Nanobody substitutions against a bacterial 2-hydroxychromene-2-carboxylate isomerase

The target is a bacterial 2-hydroxychromene-2-carboxylate isomerase: MAGTIELYFDVVSPYSYFACTQIEALAERAGGTVDWRPFLLGGVMKATGNQPPAMLPARGRYLGKDLQRWAKRYGVPFGMPSSFPARTITAQRMLVAAREQDPASVPGLALAFFRAHWGEDRPVDDPATLNAIADEAGHDGAALLEAAGTDPIKQKLRALTDEAVERGAFGAPTMYVGDEMFFGNDRLDFVEEALRAR

The starting nanobody, numbered sequentially along its chain: QVQLQESGGGLVQAGGSLRLSCAKSGRDSGIYAMGWFRQAPGKEREFVAAITVSGKIANYADSVKGRFTILRDKGMNTAYLQMNSLEPEDTAVYYCAAETDEDSLTPKFEFWGQGTQVTVSS

A model of the two together, with the target as the first chain:
């Protein structure tokens, strides 16, 4: 009945952060829902041969300004972290573990990891820090971290990443409404239009 | 601890086919992808193909696309490179490689085999 946005995201992606801060409100006003699908941007980039824009100096300088513009427009806290790119595989595995337990809990946990990384410069590659962030967000951080280390959770994150690549993803965030693919937070207006058309 | 052993190299006539195998051994739960590289005399080593351990995602260099197929043996820790329509320019030492860093935004192949010679005669 209601349309669904399938949202592929990685905490390492600042444009995923921006999209994730907007997507639930967007879906609600368009009469739909969001299926939050953690994946690994590293796997996507390697599978498609894309190079992160920050590795190209001119693109890196432009991205810095572009990110500040989006942060101001959305009114969200943002600064370049002390360590970039962050290693987010453990955070993403914790998000998969949360998704397996209760998909409705994923937006809150994901935004907590995004805000910690992009808004507060907390080290999201550190398991103790991830545990603390999850606890602050109302989860059992120790249990999620333990689950993140298990083979079933590792395999599920790989499966989500492979799925996105097979569907044509080449970066993050990647969003689907039905078979229509949208890339980037700057396409959210089109995502909303597609959702309303369902 | 990961050890890679290539096999299946040899001499083949142009237009022919050859299948390379790469067996992975040693204790390892972290392999993300296996791949093939090649090095012709006097040239730098170049990427040929890679496949994720799930077997679902495969990438190819443009020079081999459509002629080479990378495969993996489900559950056996072996990757294969099926090489069809071979040309003299495919003559090289072929190396198997493995990548463990799933989270890296760029490919990082950390483990390498000793190489196997493929020679394509005209």
């Amino acid at each position: 009945m209601a349309g669904t946005i399938e949202l592929y995201f990685d905490v390492v992606s600042p444009y995923s952060y921006f999209a994730c801060t907007q997507i639930e409100a967007l879906a609600e006003r368009a009469g739909g829902t969001v299926d939050w699908r953690p994946f690994l941007l590293g796997g996507v980039m390697k599978a498609t041969g894309n190079q992160p824009p920050a590795m190209l100096p001119a693109r890196g300088r432009y991205l810095g300004k572009d990110l500040q513009r989006w942060a101001k427009r959305y009114g969200v806290p943002f600064g370049m972290p002390s360590s970039f790119p962050a290693r987010t595989i453990t955070a993403q595995r914790m998000l998969v573990a949360a998704r397996e337990q209760d998909p409705a809990s994923v937006p809150g946990l994901a935004l907590a990891f995004f805000r910690a990384h992009w808004g507060e410069d907390r080290p999201v590659d550190d398991p103790a820090t991830l545990n603390a962030i999850a606890d602050e967000a109302g989860h059992d951080g120790a249990a999620l971290l333990e689950a993140a280390g298990t083979d079933p959770i590792k395999q599920k994150l790989r499966a989500l990443t492979d799925e996105a690549v097979e569907r044509g993803a080449f970066g993050a965030p990647t969003m689907y409404v039905g078979d229509e693919m949208f890339f980037g937070n700057d396409r959210l207006d089109f995502v909303e239009e597609a959702l309303r058309a369902r | 601890q990961v050890q890679l052993q290539e096999s299946g190299g040899g001499l083949v006539q142009a237009g022919g086919s050859l299948r390379l195998s790469c067996a992975k051994s040693g204790r390892d739960s972290g392999i993300y992808a296996m791949g093939w590289f090649r090095q012709a005399p006097g040239k730098e080593r170049e990427f040929v193909a890679a496949i994720t351990v799930s077997g679902k995602i495969a990438n190819y260099a443009d020079s081999v696309k459509g002629r080479f197929t990378i495969l993996r043996d489900k559950g056996m820790n072996t990757a294969y490179l099926q090489m069809n329509s071979l040309e003299p320019e495919d003559t090289a030492v072929y190396y198997c490689a493995a990548e463990t860093d799933e989270d890296s935004l760029t490919p990082k192949f950390e483990f390498w085999g000793q190489g196997t010679q493929v020679t394509v005669s005209s």

All structures and binding outcomes here are computational predictions, and none has been measured.

The first trial was D101M, in the nanobody's CDR3. Asp101 formed a salt bridge with the target's Arg87 and a backbone hydrogen bond to its Lys46. The modelled interaction got weaker, so the starting design remained the parent, the best design so far. The variant had no reliable docked position. Methionine can supply the same backbone but no charge, which points to the lost salt bridge as the likely cost.

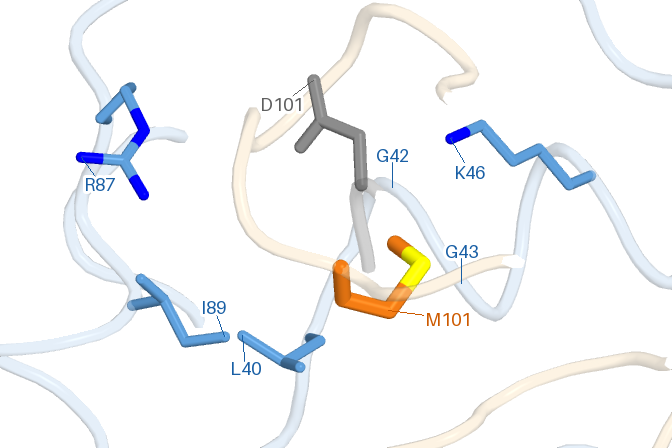
D101M, with the old side chain in gray, the new one in orange and target residues including Lys46 and Arg87 in blue. Only one of the repeated predictions is pictured each time, with dashes for its possible hydrogen bonds; the text follows the consensus of the predictions, so the two can differ.

Next came I57F in CDR2, where isoleucine rested against Ala47, Asp162, Val165 and Glu166, all in target helices. This was a better predicted binder and became the parent. Phenylalanine touched the same residues, and its broad ring may cover them more fully. Nearby, the binder's Lys56 gained a salt bridge to Glu166, while its Ser54 lost a hydrogen bond to Asp162 and its Asn59 lost contact with Ala47. The benefit may therefore partly reflect how the whole loop settled.

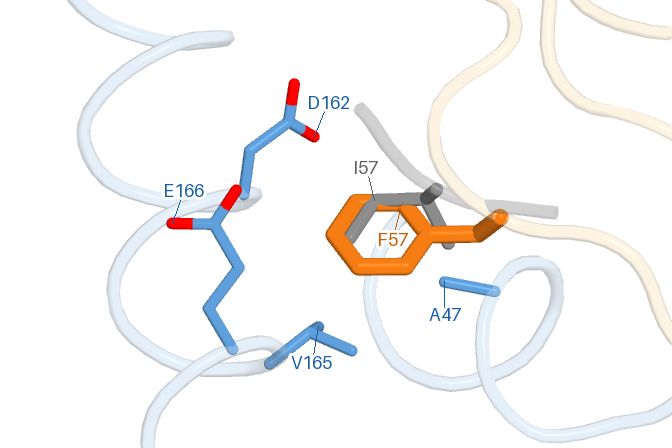
I57F beside the target's Ala47, Asp162, Val165 and Glu166.

T106L replaced a CDR3 threonine that only grazed the target's Lys46 in this parent. Predicted binding was essentially unchanged, and threonine stayed. The leucine reached the target's Gln51 and Met55, but the added contact brought no clear benefit, suggesting that this position has some latitude.

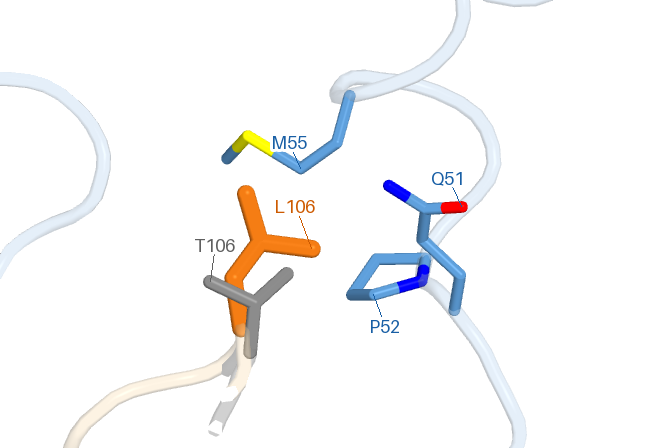
T106L with the target's Gln51, Pro52 and Met55.

One residue back, L105A shortened a leucine that lay against the target's Leu41 and Pro85. The result was a large predicted loss, with no dependable model of the complex. Alanine's methyl group probably cannot span the nonpolar patch that leucine covered.

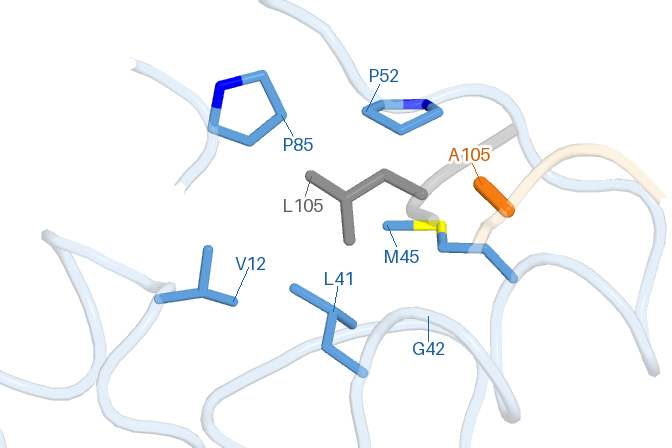
L105A near the target's Leu41, Pro52 and Pro85.

K56Y put an aromatic ring in place of the CDR2 lysine paired with the target's Glu166. The calculation strongly disfavored it and could not place the nanobody with confidence. Tyrosine can donate a hydrogen bond, but it lacks the positive charge that appears to suit this acidic stretch of helix.

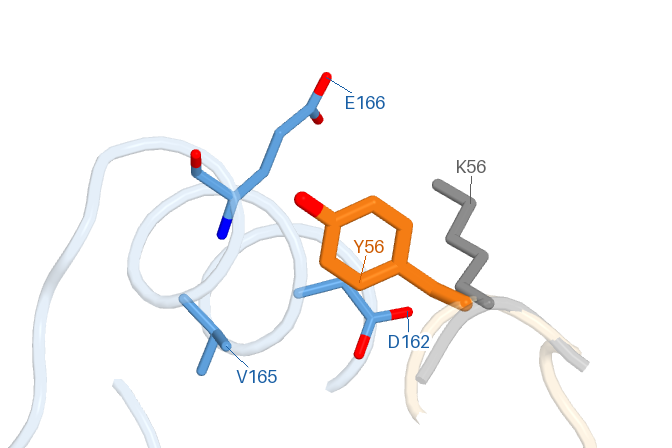
K56Y alongside the target's Asp162, Val165 and Glu166.

With L105N, the leucine contacting the target's Leu41 and Pro85 became a polar residue of roughly similar size. This was a much poorer predicted binder, and its orientation on the target was uncertain. An amide needs hydrogen-bond partners that those nonpolar side chains cannot offer, so bulk alone seemed insufficient.

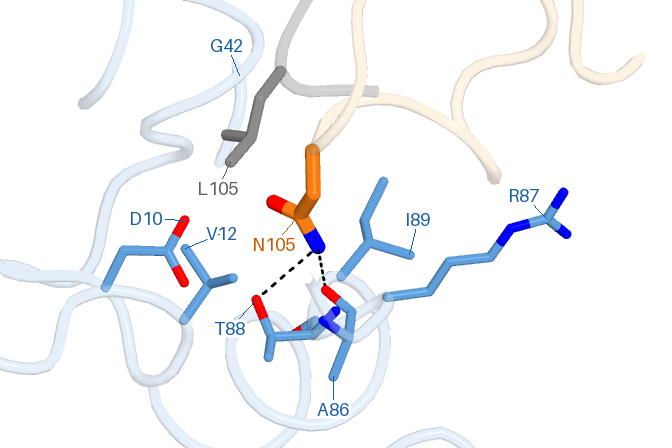
L105N with target residues including Val12, Ala86, Arg87 and Ile89.

In CDR1, Y32L exchanged a tyrosine that leaned on the target's Lys46. The modelled interaction became far weaker, leaving no trustworthy arrangement to inspect. The ring may have offered a flat surface for the lysine's long side chain, or it may have supported the nanobody's own loops. This trial could not separate those roles.

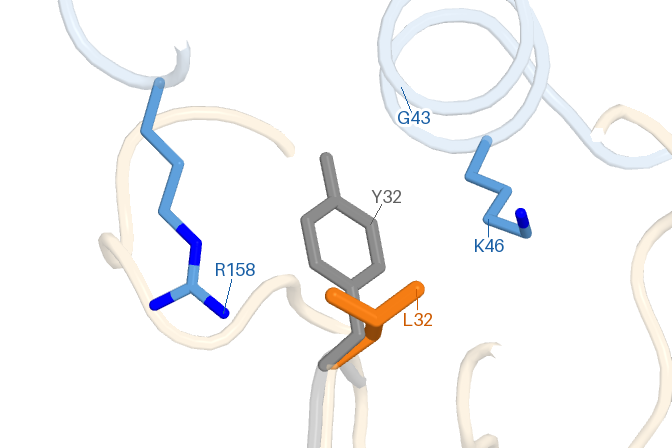
Y32L laid onto the parent's pose, with the target's Gly43, Lys46 and Arg158.

F57V placed a small, branched side chain where the binder's phenylalanine covered the target's Ala47, Asp162, Val165 and Glu166. Predicted binding fell sharply, and no convincing complex emerged. With phenylalanine also favored over isoleucine, the likely explanation is that this position needs a large hydrophobic side chain to reach across the helical surface.

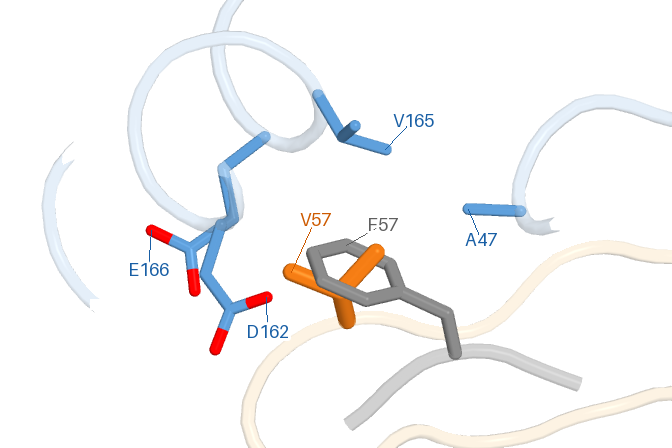
F57V facing the target's Ala47, Asp162, Val165 and Glu166.

E102L altered a heavily engaged CDR3 residue. Glu102 formed salt bridges with the target's Arg93 and Arg158, lay against Leu40 and Ile89, and made a backbone hydrogen bond to Lys46. The substitution brought a steep predicted loss and no credible binding mode. Leucine might suit the nonpolar neighbors, but it would leave both arginines without their acidic partner.

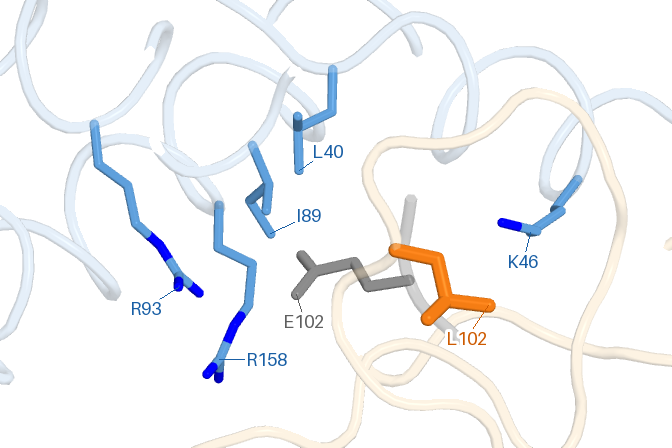
E102L among the target's Leu40, Lys46, Ile89, Arg93 and Arg158.

P107G changed a CDR3 proline that just brushed the target's Lys46. It was heavily disfavored by the calculation, which gave no reliable placement. So faint a contact hardly explains the result. Proline restricts the backbone while glycine frees it, so the loop may have lost the shape that presents its other residues to the target.

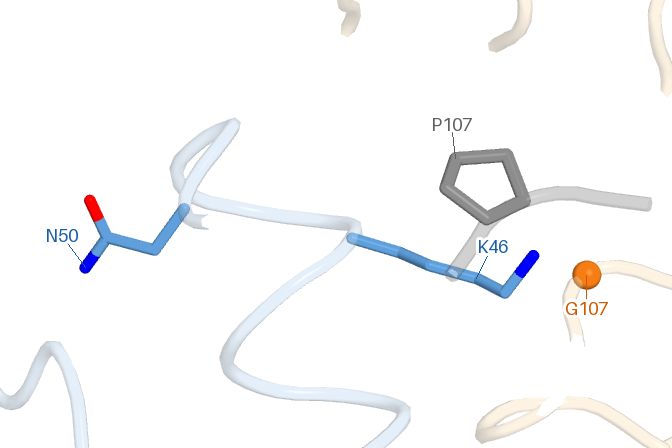
P107G near the target's Lys46 and Asn50.

L105K introduced a positive charge at the binder leucine that met the target's Leu41 and Pro85. The modelled interaction was much weaker, and the docking was uncertain. Lysine has a long hydrocarbon stem, but its charged tip would be costly to bury. Together with alanine and asparagine, it suggested that the site wants both size and nonpolar character.

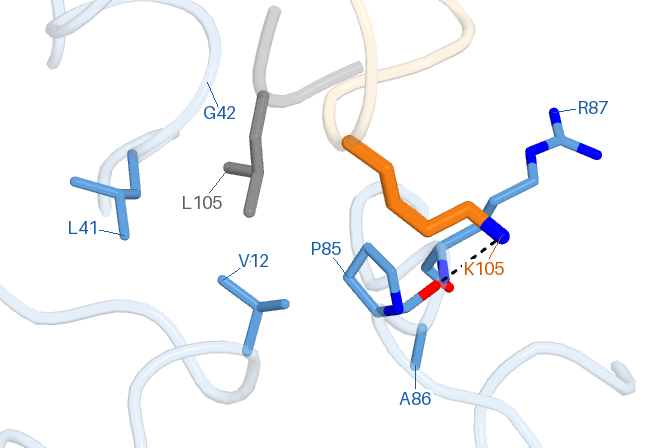
L105K with target residues including Leu41, Pro85 and Arg87.

K56I swapped the binder lysine that bridged to the target's Glu166 for a branched hydrocarbon. The variant was a far poorer predicted binder, without a well-defined position on the target. Isoleucine and tyrosine differ greatly in shape but are both neutral, making the missing charge the simplest shared explanation.

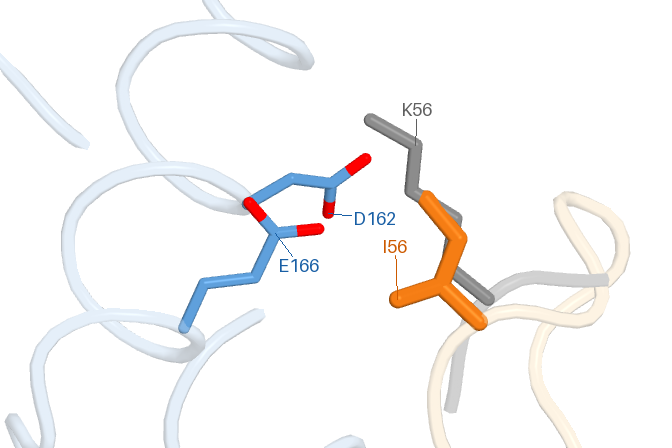
K56I opposite the target's Asp162 and Glu166.

P107T put threonine at the proline that lightly touched the target's Lys46. This gave a predicted loss, though a smaller one than with glycine. Threonine kept the same glancing contact, and the binder's Leu105 even picked up the target's Val12, so the contacts do not account for the decline. Backbone restraint could, since branched threonine is stiffer than glycine but freer than proline.

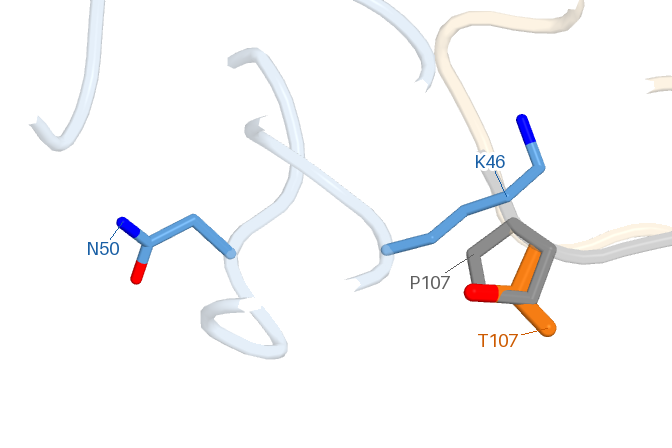
P107T next to the target's Lys46 and Asn50.

E99G removed the CDR3 glutamate side chain that ran against the target's Lys46 and formed a salt bridge with it. The calculation disfavored this by a wide margin and produced no dependable complex. Glycine gives up the charge pair and the packing while also loosening the backbone, and any of these could have contributed.

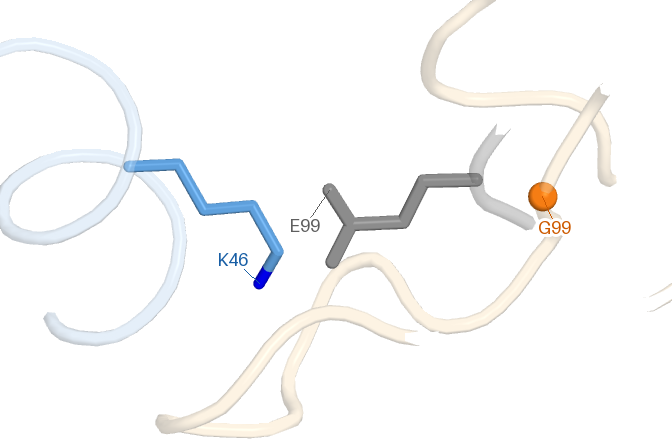
E99G with the target's Lys46.

E102K reversed the charge of the binder glutamate held by the target's Arg93 and Arg158. A large predicted loss followed, with no confidently placed nanobody. Lysine would be expected to repel both arginines. Since neutral leucine also fared badly, the position seems to need a negative charge, beyond merely avoiding a positive one.

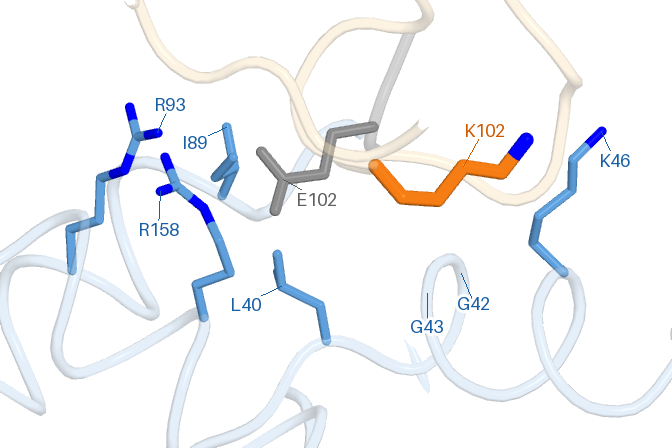
E102K amid target residues including Ile89, Arg93 and Arg158.

I31D replaced a CDR1 isoleucine that had no consistent contact with the target. The modelled interaction got stronger, and this variant became the parent, retaining Phe57. Asp31 lay against the target's Arg158 and formed a salt bridge with it, which probably helped by putting an idle position to work on a basic patch. The binder's Ser54 also regained its hydrogen bond to Asp162, while its Tyr32 no longer rested on Lys46.

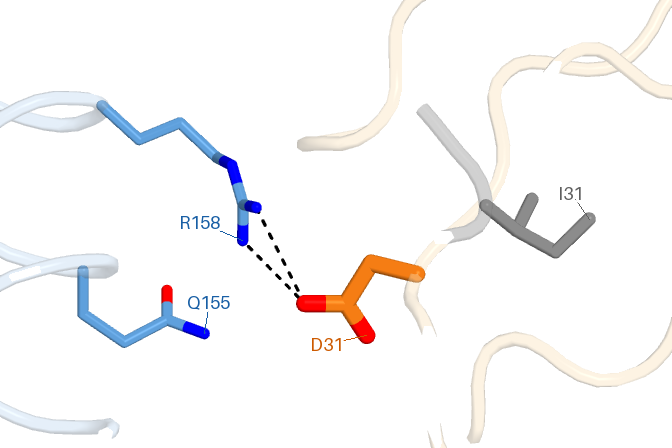
I31D with the target's Gln155 and Arg158, the earlier binder laid onto the new pose.

K56R exchanged one basic residue for another. In the new parent, Lys56 lay against the target's Asp162 as well as pairing with Glu166. The calculation showed no clear preference, so lysine was kept. Arginine preserved both interactions, supporting the idea that charge matters more here than the exact shape of the side chain.

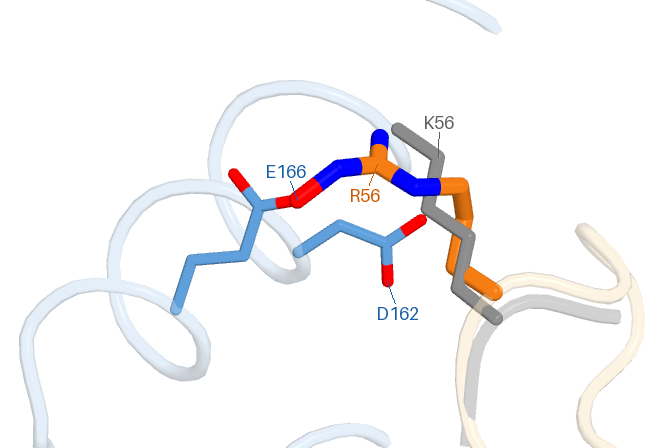
K56R beside the target's Asp162 and Glu166.

The best design overall carried I31D+I57F. It was a far better predicted binder than the starting nanobody, although confidence in its modelled interface was only moderate.

Its sequence: QVQLQESGGGLVQAGGSLRLSCAKSGRDSGDYAMGWFRQAPGKEREFVAAITVSGKFANYADSVKGRFTILRDKGMNTAYLQMNSLEPEDTAVYYCAAETDEDSLTPKFEFWGQGTQVTVSS

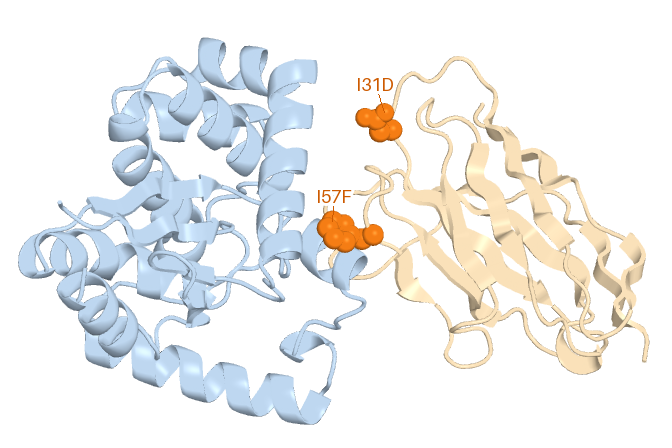
The whole final complex, with the target in pale blue, the binder in pale orange and the I31D+I57F side chains as orange spheres.

Against this target, the predictions favor acidic binder residues facing its lysine and arginines. That means Glu99 at the target's Lys46, Asp101 at Arg87, Glu102 at Arg93 and Arg158, and Asp31 also at Arg158. The target's Lys46 further takes hydrogen bonds from the CDR3 backbone. Across from the acidic Asp162 and Glu166, the preference flips to a positive charge at binder position 56, with lysine and arginine serving about equally.

The calculations also favor substantial hydrophobic side chains at two binder positions: Phe57 over the target's Ala47 and Val165, and Leu105 against its Leu41, Pro52 and Pro85. Pro107 and Tyr32 appear worth keeping despite little direct contact in the best design, possibly for loop shape, while position 106 tolerated either threonine or leucine. The changes to avoid, by these predictions, are neutralizing or reversing the paired charges, shrinking either hydrophobic anchor, making position 105 polar and adding flexibility to CDR3.